# Side-chain replacements in a minibinder for a MarR family regulator

Target, a MarR family winged helix-turn-helix transcriptional regulator from Alphaproteobacteria: MMYLMPMTQNENDTASLIFEILRLQGKLTTAGEQLVGPLGLTPARWQILGSIANVPMTMADIARFLGNARQSVRRIVSELEAEGLVELRENPRHKRAPLIALTPQGTKIYALANQQRLPWNARLAAELDDGEAAQALRTLQKLSALLK

Starting binder, 70 residues: SEALNHLFWVTYQVVTADPDYTEEQLARFARRALDILVRQGKITPEEYDRYFAEALELYRDLQRQRRRRR

Computed backbone of the complex, before any changes:
């Protein structure tokens, strides 16, 4: 007769945490859509604007940075360009891989998205005890490092 | 309505950010924003058409004001 070893309390808590991270991701996606939709953004479009906000990047670099398929990034960049939110610039290091940069309109839209995000973030922070977010962040970063 | 006022505010911000912003670019941006609002249930498809026409008219009014100042 074979017996299964019971999980420790720490093992049970870790499993519960991982499940909750997956649920939270879905809720954050929905909240992001509600927050920036009126600006013509989705979470994916918002992430692309954010990835190039400080410095222009190639499509390959954007896809690598976000963990997205290159073809999906290409489609979204094409839409943003047609809307006048991004532009393609010549890449002096690689003439066949243009740099994607924000236009003045794209910069304005990204700034407005941050203006919506900041009060939303403050409302969440008000519901947390001092140090709770910092502790959770340390735990999440530790898990991320273990998963390569 | 709140959705219309917000769309007009956003349209004003993007059009005034650069004088070279074209009507075609605005039309594509406005359709994207309105598609999202319909999907979220914040506006109806009938409101979509009206709000789109009003965004284009706002663009044209802003560009007419720029031409008079030149």
């Amino acid at each position: 007769m074979m017996y299964l070893m019971p999980m420790t309390q720490n093992e049970n808590d870790t499993a519960s945490l991982i499940f909750e991270i997956l649920r939270l991701q879905g809720k954050l996606t929905t909240a992001g859509e509600q927050l920036v939709g009126p600006l013509g953004l989705t979470p994916a479009r918002w992430q692309i604007l954010g990835s190039i906000a400080n410095v222009p990047m190639t499509m390959a670099d954007i896809a690598r940075f976000l963990g997205n398929a290159r073809q999906s990034v290409r489609r979204i960049v094409s839409e943003l360009e047609a809307e006048g939110l991004v532009e393609l610039r010549e890449n002096p290091r690689h003439k066949r891989a243009p740099l994607i940069a924000l236009t003045p309109q794209g910069t304005k839209i990204y700034a407005l998205a941050n203006q919506q995000r900041l009060p939303w973030n403050a409302r969440l922070a008000a519901e947390l005890d001092d140090g709770e977010a910092a502790q959770a962040l340390r735990t999440l970063q530790k898990l991320s490092a273990l998963l390569k | 309505s709140e959705a219309l006022n917000h769309l007009f505010w956003v349209t004003y911000q993007v059009v005034t950010a650069d004088p070279d912003y074209t009507e075609e670019q605005l039309a594509r941006f406005a359709r994207r924003a309105l598609d999202i609002l319909v999907r979220q249930g914040k506006i109806t498809p009938e409101e979509y058409d009206r709000y789109f026409a009003e965004a284009l008219e706002l663009y044209r009014d802003l560009q007419r004001q720029r031409r008079r100042r030149r």

The site spans the target's Glu33 to Arg45, Glu79 to Leu85 and Pro104 to Leu112. It is mostly helical, mixing nonpolar side chains and glycines with acidic, basic and amide groups. The binder meets it with helices 1 and 2 and the loop after each.

All structures and outcomes here are computed predictions, untested by experiment. Each round is compared with the parent sequence, meaning the best design so far.

## Round 1

Q: The binder's Gln25, in helix 2, rests against the target's Glu83 and Gly84. Would Gln25→Ser likely compromise the binder's hold?

A: Yes, severely, in the prediction. No reliable bound arrangement emerges. Serine is probably too short to cover the surface that glutamine reaches.

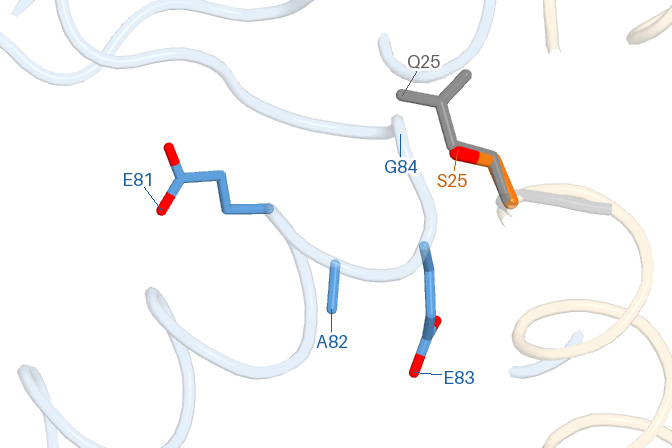
Gln25→Ser near target Glu83 and Gly84, with the old side chain gray, the new one orange and target residues blue. Dashes in these pictures mark polar contacts in a single prediction; the text counts only contacts that most of the models share.

## Round 2

Q: The binder's loop residue Asp18 touches target Pro104, Gln25 touches target Glu83 and Gly84, and Ile36, in helix 2, covers target Gly37, Gly40 and Leu41. Does Asp18→Glu + Gln25→Tyr + Ile36→Met bind more tightly than the parent sequence?

A: No; predicted binding is far weaker, and the binder's placement is uncertain. All three side chains lengthen and may fit less closely, but none can be blamed individually.

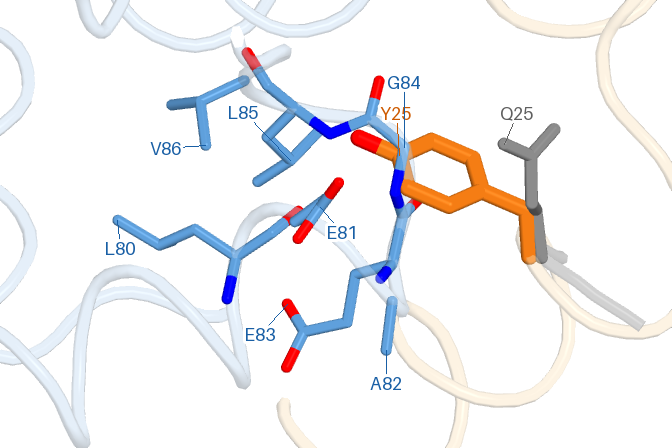
Gln25→Tyr, overlaid on the parent's pose, near target Ala82, Glu83 and Gly84.

## Round 3

Q: In binder helix 2, Phe29 sits against the target's Leu39, Leu85 and Ile109, and Ile36 against its Gly37, Gly40 and Leu41. Does Phe29→Leu + Ile36→Leu bind less or more avidly?

A: Much less avidly, by prediction, with no dependable docking. Both positions stay nonpolar, so shape may matter: leucine is smaller than phenylalanine and branches differently from isoleucine.

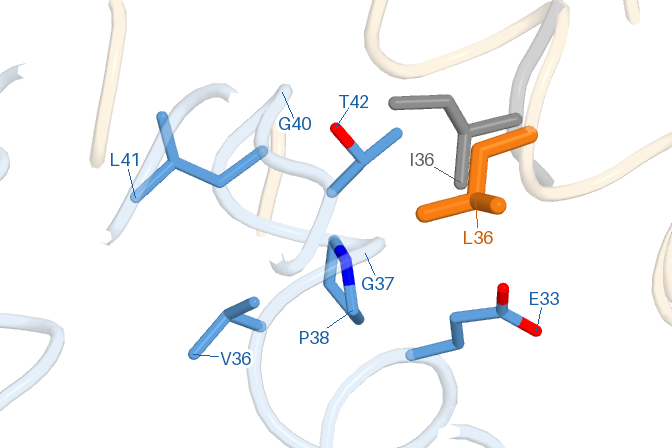
Ile36→Leu, overlaid on the parent's pose, beside target Gly37, Gly40 and Leu41.

## Round 4

Q: The binder's loop residue Tyr21 hydrogen-bonds to the backbone of target Glu83 and touches target Gly84 and Gln105. Its Gln40, in helix 2, bonds to the backbone of target Glu33. If I introduce Tyr21→Ile + Gln40→Tyr, does binding go down?

A: Yes, computed binding drops sharply, leaving the complex ill defined. Isoleucine's side chain cannot hydrogen-bond, and tyrosine has a different reach from glutamine, so either backbone link could be forfeited.

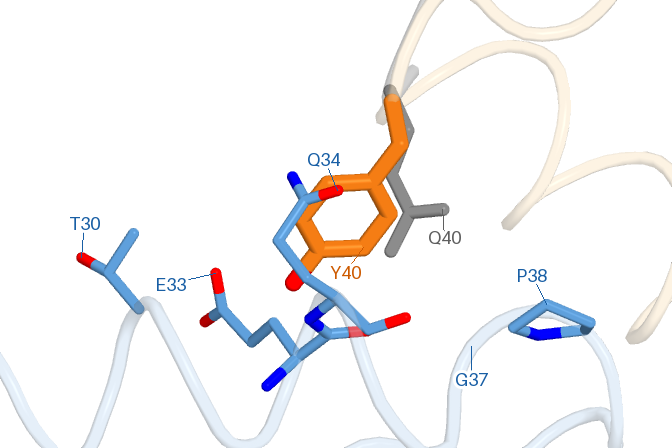
Gln40→Tyr, overlaid on the parent's pose, near target Glu33, Gln34 and Gly37.

## Round 5

Q: In binder helix 1, His6 touches target Pro38, while Gln13 hydrogen-bonds to target Lys108 and touches target Leu112. The binder's loop residue Lys42 bonds to the backbone of target Gln34. Would His6→Glu + Gln13→Glu + Lys42→Leu likely compromise the hold?

A: Yes, the modelled hold loosens greatly, and no trustworthy pose appears. Glu13 could in principle pair with the target's Lys108, but any benefit may be outweighed by charge beside its Pro38 or by losing Lys42's bond.

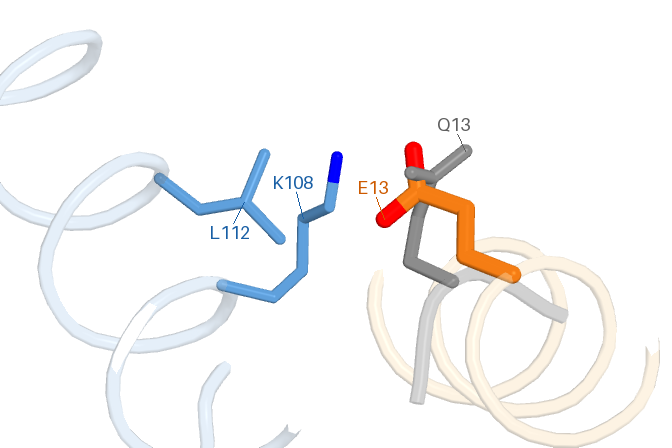
Gln13→Glu, overlaid on the parent's pose, near target Lys108 and Leu112.

## Round 6

Q: The binder's Tyr21 bonds to the backbone of target Glu83 and leans on target Gly84 and Gln105. Does the Tyr21→Met variant bind more tightly?

A: No; binding is predicted to be much weaker, without a settled position. Methionine lacks both the ring and the hydroxyl, and either could matter.

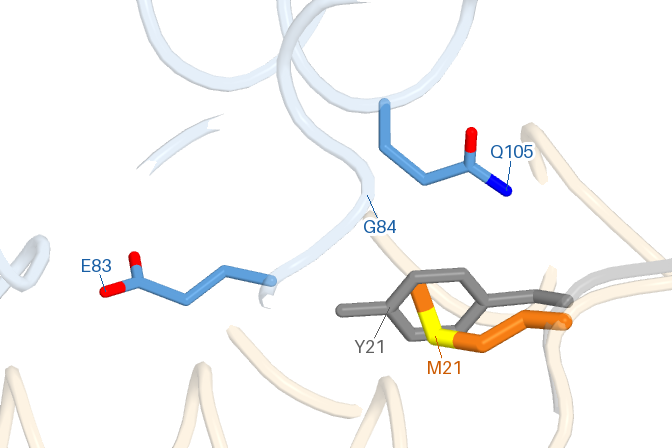
Tyr21→Met, overlaid on the parent's pose, near target Glu83, Gly84 and Gln105.

## Round 7

Q: The binder's Arg32, in helix 2, forms salt bridges with the target's Glu79 and Glu83 and touches its Gly40 and like-charged Arg45. Does Arg32→His bind less or more avidly?

A: Less avidly, in the prediction, and its docking is uncertain. Shorter and mostly neutral, histidine probably gives up the salt bridges, which seem to outweigh repulsion from the target's Arg45.

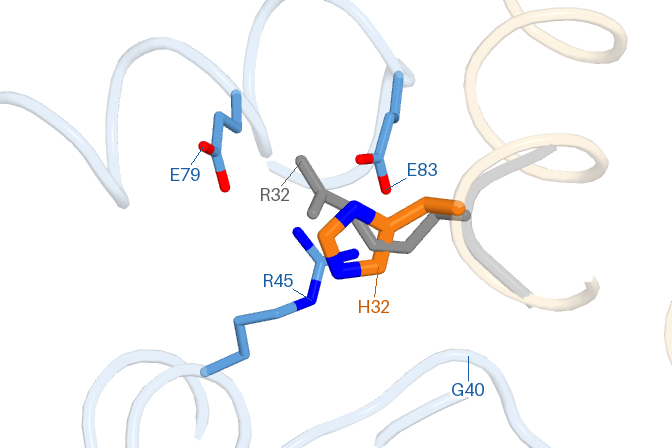
Arg32→His among target Gly40, Arg45, Glu79 and Glu83.

## Round 8

Q: Binder Gln25 touches target Glu83 and Gly84, binder Arg28 in helix 2 touches target Ala82 and Glu83, and binder Lys42 bonds to target Gln34's backbone. If I introduce Gln25→Asp + Arg28→Pro + Lys42→Leu, does binding go down?

A: Yes, predicted binding falls steeply, with no credible complex. Proline may disrupt helix 2, aspartate may repel the target's Glu83, and leucine offers no side-chain hydrogen bond. Their effects cannot be separated.

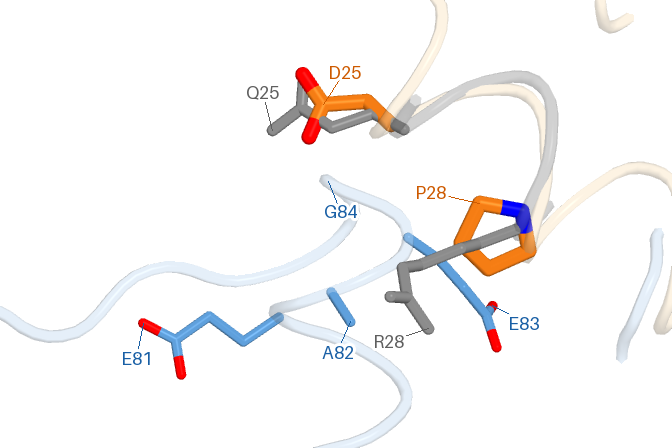
Gln25→Asp + Arg28→Pro, overlaid on the parent's pose, near target Ala82, Glu83 and Gly84.

## Round 9

Q: The binder's Ile36 lies over the target's Gly37, Gly40 and Leu41. Would Ile36→Asn likely compromise the hold?

A: Yes, the computed hold weakens greatly, and the pose is unresolved. Glycines leave a shallow surface that a nonpolar side chain probably covers better than a small amide.

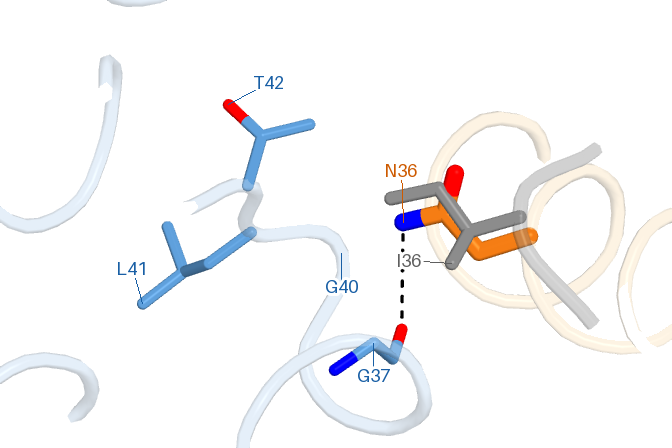
Ile36→Asn beside target Gly37, Gly40 and Leu41.

## Round 10

Q: The binder's His6 and its helix 2 residue Leu37 both touch target Pro38, while its Gln25 meets target Glu83 and Gly84. Does His6→Phe + Gln25→Met + Leu37→Phe bind more tightly?

A: No; modelled binding is far weaker, with no firm placement. Two phenyl rings may crowd the target's Pro38, though every variant that replaces Gln25 has also fared badly.

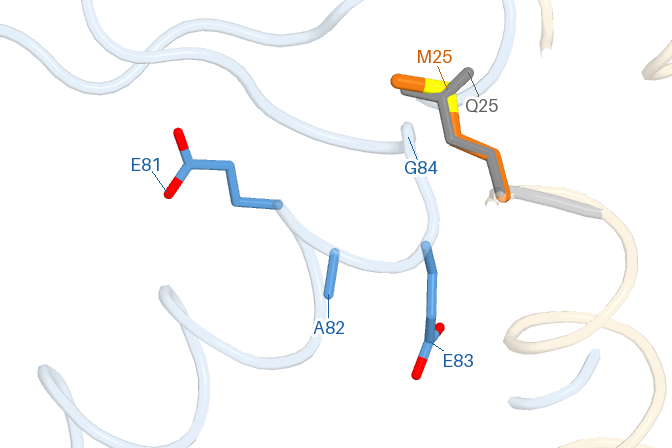
Gln25→Met near target Ala82, Glu83 and Gly84.

## Round 11

Q: In binder helix 1, Val14 touches target Gln105 and Ile109, and Ala17 touches target Pro104 and Gln105. The binder's Asp18 also meets that proline. Does Val14→Thr + Ala17→His + Asp18→Leu bind less or more avidly?

A: Far less avidly, by prediction, and no clear binding mode emerges. Threonine brings a hydroxyl toward the target's nonpolar Ile109, and histidine may be too large for alanine's place, but neither is tested alone.

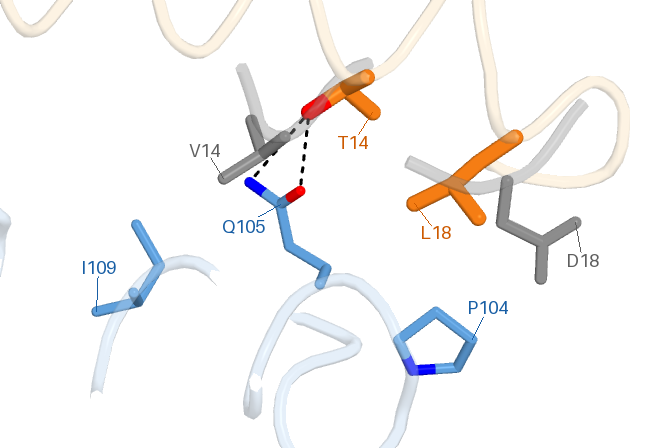
Val14→Thr + Asp18→Leu near target Pro104, Gln105 and Ile109.

## Round 12

Q: The binder's Tyr21 lies against target Gly84 and Gln105 while bonding to target Glu83's backbone. If I introduce Tyr21→Phe, does binding go down?

A: Yes, predicted binding drops heavily, and the docking becomes unreliable. Only the hydroxyl is removed, which suggests that its hydrogen bond is important. Isoleucine and methionine lack that group too.

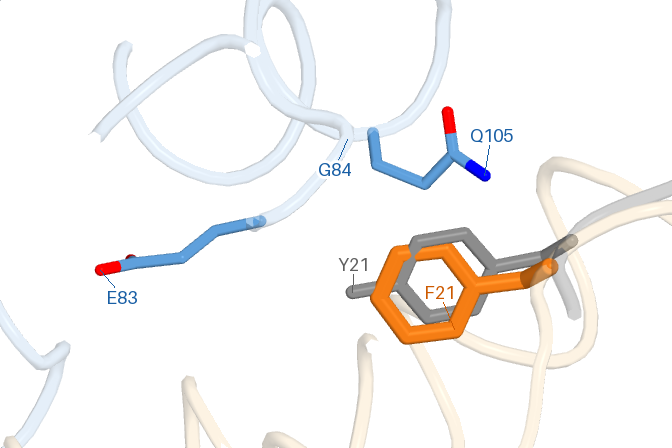
Tyr21→Phe near target Glu83, Gly84 and Gln105.

## Round 13

Q: In binder helix 2, Arg28 rests on the target's Ala82 and Glu83, and Ala33 grazes its Gly37, Pro38 and Gly40. Would Arg28→Asn + Ala33→Val likely compromise the hold?

A: Unlikely; the hold is predicted to tighten. Binder Asn28 keeps arginine's contacts and adds a hydrogen bond to target Ala82's backbone. Val33 only brushes the target's Pro38, Leu39 and Gly40, and binder Lys42 loses its bond to target Gln34. The new bond may explain the gain, but valine could contribute. This variant becomes the parent sequence.

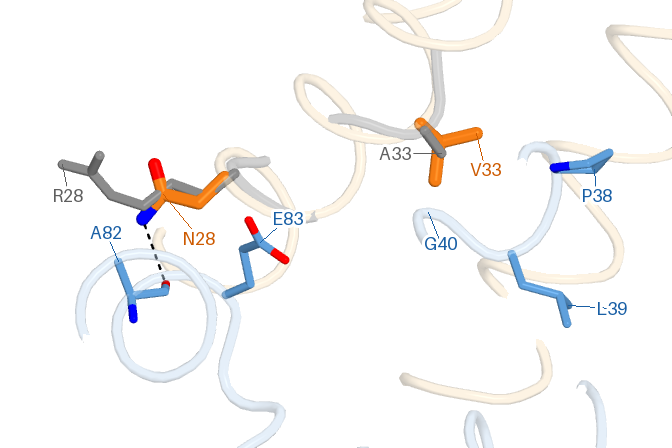
Arg28→Asn + Ala33→Val near target Pro38, Leu39, Gly40, Ala82 and Glu83.

## Round 14

Q: The binder's Lys42 now makes only glancing contact with target Gln34 and Pro38. Does Lys42→Arg bind more tightly than the parent sequence?

A: Yes, it is predicted to bind more tightly. Arg42 hydrogen-bonds to both the backbone and side chain of target Gln34 and settles against target Pro38. Its broad guanidinium group probably bridges partners that lysine's single amine cannot. Arg42 joins the parent sequence.

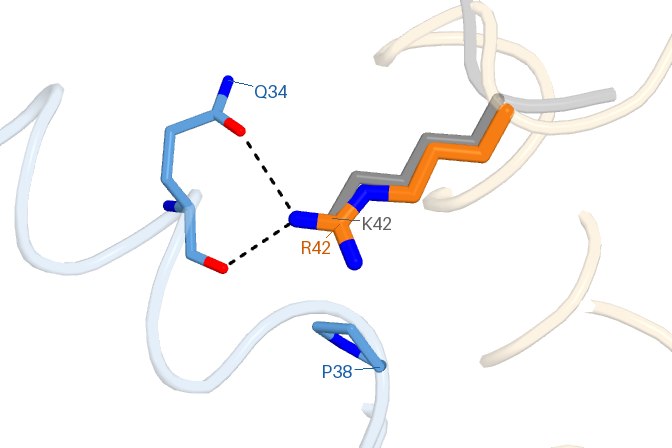
Lys42→Arg beside target Gln34 and Pro38.

## Round 15

Q: In this parent sequence, binder Ile36 covers target Gly37 and Gly40. Does Ile36→Asn bind less or more avidly here?

A: Much less avidly, as modelled. Asn36 hydrogen-bonds to the backbones of target Gly37 and Leu41, but no longer rests on target Gly40, and binder Val10 loses contact with target Leu39. The new bonds apparently cannot repay the lost nonpolar contact.

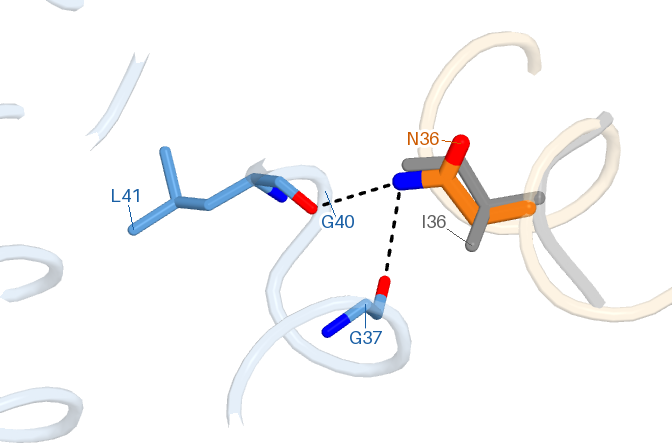
Ile36→Asn near target Gly37, Gly40 and Leu41.

## Round 16

Q: In binder helix 1, Trp9 touches target Leu39 and Leu112, Val10 touches target Leu39, and Val14 touches target Gln105 and Ile109. If I introduce Trp9→Lys + Val10→Leu + Val14→Leu, does binding go down?

A: No, predicted binding goes up. Lys9 has no lasting target contact, the leucines keep the valines' partners, and Leu14's backbone gains a hydrogen bond to target Gln105. Binder Gln13 loses touch with target Leu112, and binder Ala17 with target Gln105. Leucine's longer reach and greater helix preference may help, though no replacement is isolated. All three enter the parent sequence.

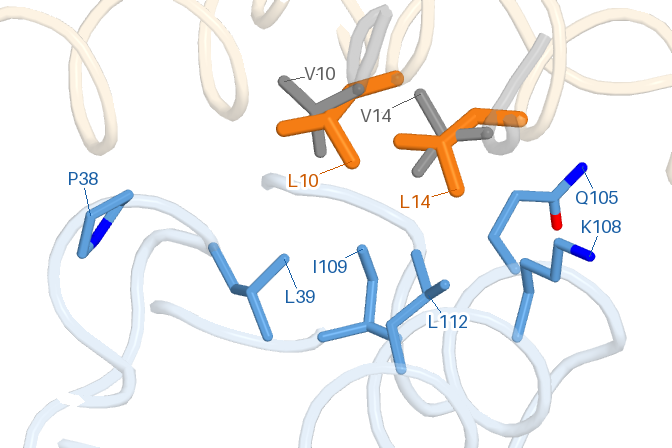
Val10→Leu + Val14→Leu near target Leu39, Gln105 and Ile109.

## Round 17

Q: The binder's Asp18 rests against target Pro104. Would Asp18→Gly likely compromise the hold?

A: Unlikely; the predicted hold stays about the same. Gly18 only skims target Pro104 and Gln105, while binder Ala17 regains contact with the latter. The aspartate side chain seems to contribute little, or the changes offset each other. The parent sequence keeps Asp18.

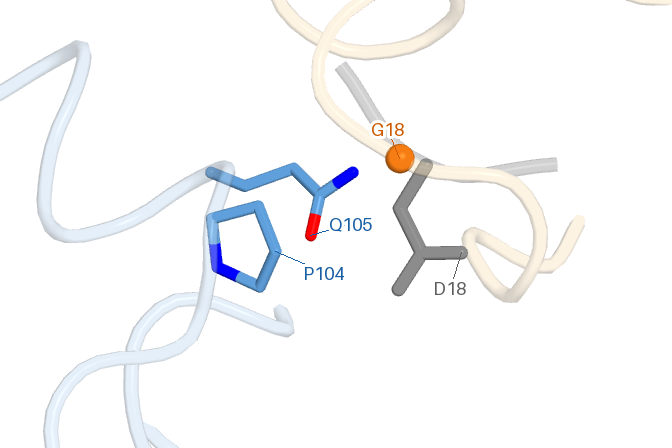
Asp18→Gly near target Pro104 and Gln105.

## Round 18

Q: Binder Ile36 still sits over target Gly37 and Gly40. With helix 1 remodelled, does Ile36→Asn bind more tightly than the parent sequence?

A: No; computed binding is far weaker, with no convincing pose. The same result in three backgrounds suggests that this glycine surface suits isoleucine's nonpolar bulk.

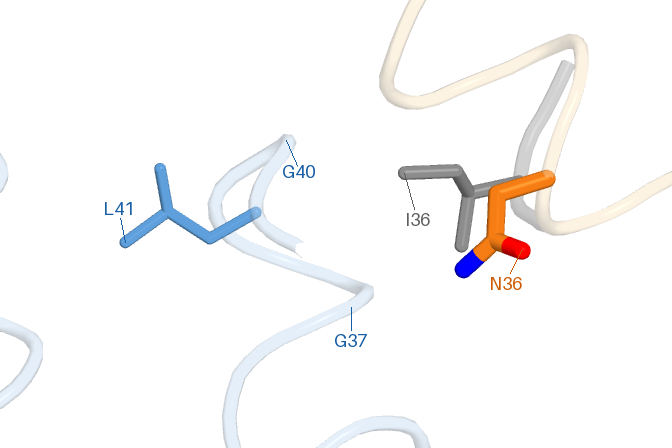
Ile36→Asn, overlaid on the parent's pose, beside target Gly37, Gly40 and Leu41.

## Round 19

Q: Binder Leu10 touches target Leu39, binder Leu14 meets target Gln105 and Ile109, and binder Arg42 bonds to target Gln34 and touches target Pro38. Does Leu10→Phe + Leu14→Met + Arg42→Met bind less or more avidly?

A: Far less avidly, by prediction, with its position in doubt. Met42 cannot reproduce arginine's hydrogen bonds, and Phe10 or Met14 may fit poorly; the cause is not isolated.

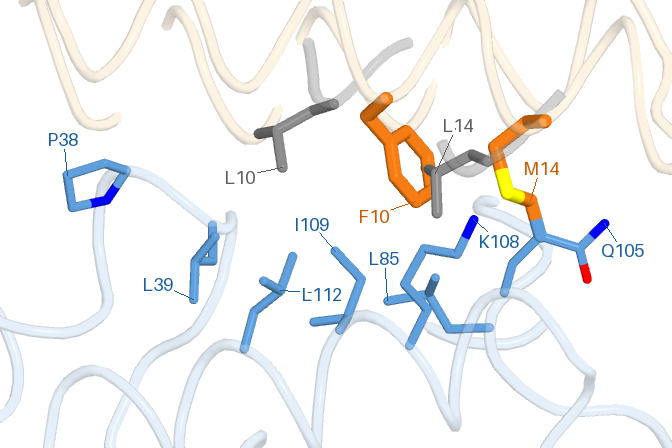
Leu10→Phe + Leu14→Met near target Leu39, Gln105 and Ile109.

## What this target wants from a binder

The best design comes from round 16 and carries Trp9→Lys + Val10→Leu + Val14→Leu + Arg28→Asn + Ala33→Val + Lys42→Arg. It is predicted to bind far better than the starting binder, with a confidently modelled interface.

Final binder: SEALNHLFKLTYQLVTADPDYTEEQLANFARRVLDILVRQGRITPEEYDRYFAEALELYRDLQRQRRRRR

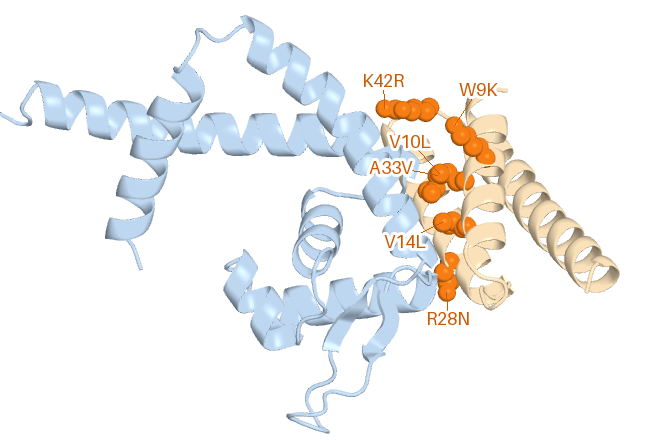
The final complex, target pale blue and binder pale orange, with side chains that differ from the start as orange spheres.

Single replacements give the clearest evidence. The predictions favor binder Tyr21, with its hydroxyl, at target Glu83's backbone, and binder Gln25 beside target Glu83 and Gly84. They also favor binder Arg32 between target Glu79 and Glu83, binder Ile36 over target Gly37 and Gly40, and binder Arg42 at target Gln34.

Evidence from combined replacements is less direct. It favors binder Leu10, Leu14 and Phe29 against the nonpolar patch of target Leu39, Leu85 and Ile109, and a short amide at binder position 28 for target Ala82's backbone. The binder's Trp9 and Asp18 appear dispensable.

The predictions argue against removing the binder's hydroxyl at position 21, shortening position 25 to serine, giving up the charge at 32 or putting asparagine at 36, even where it adds hydrogen bonds.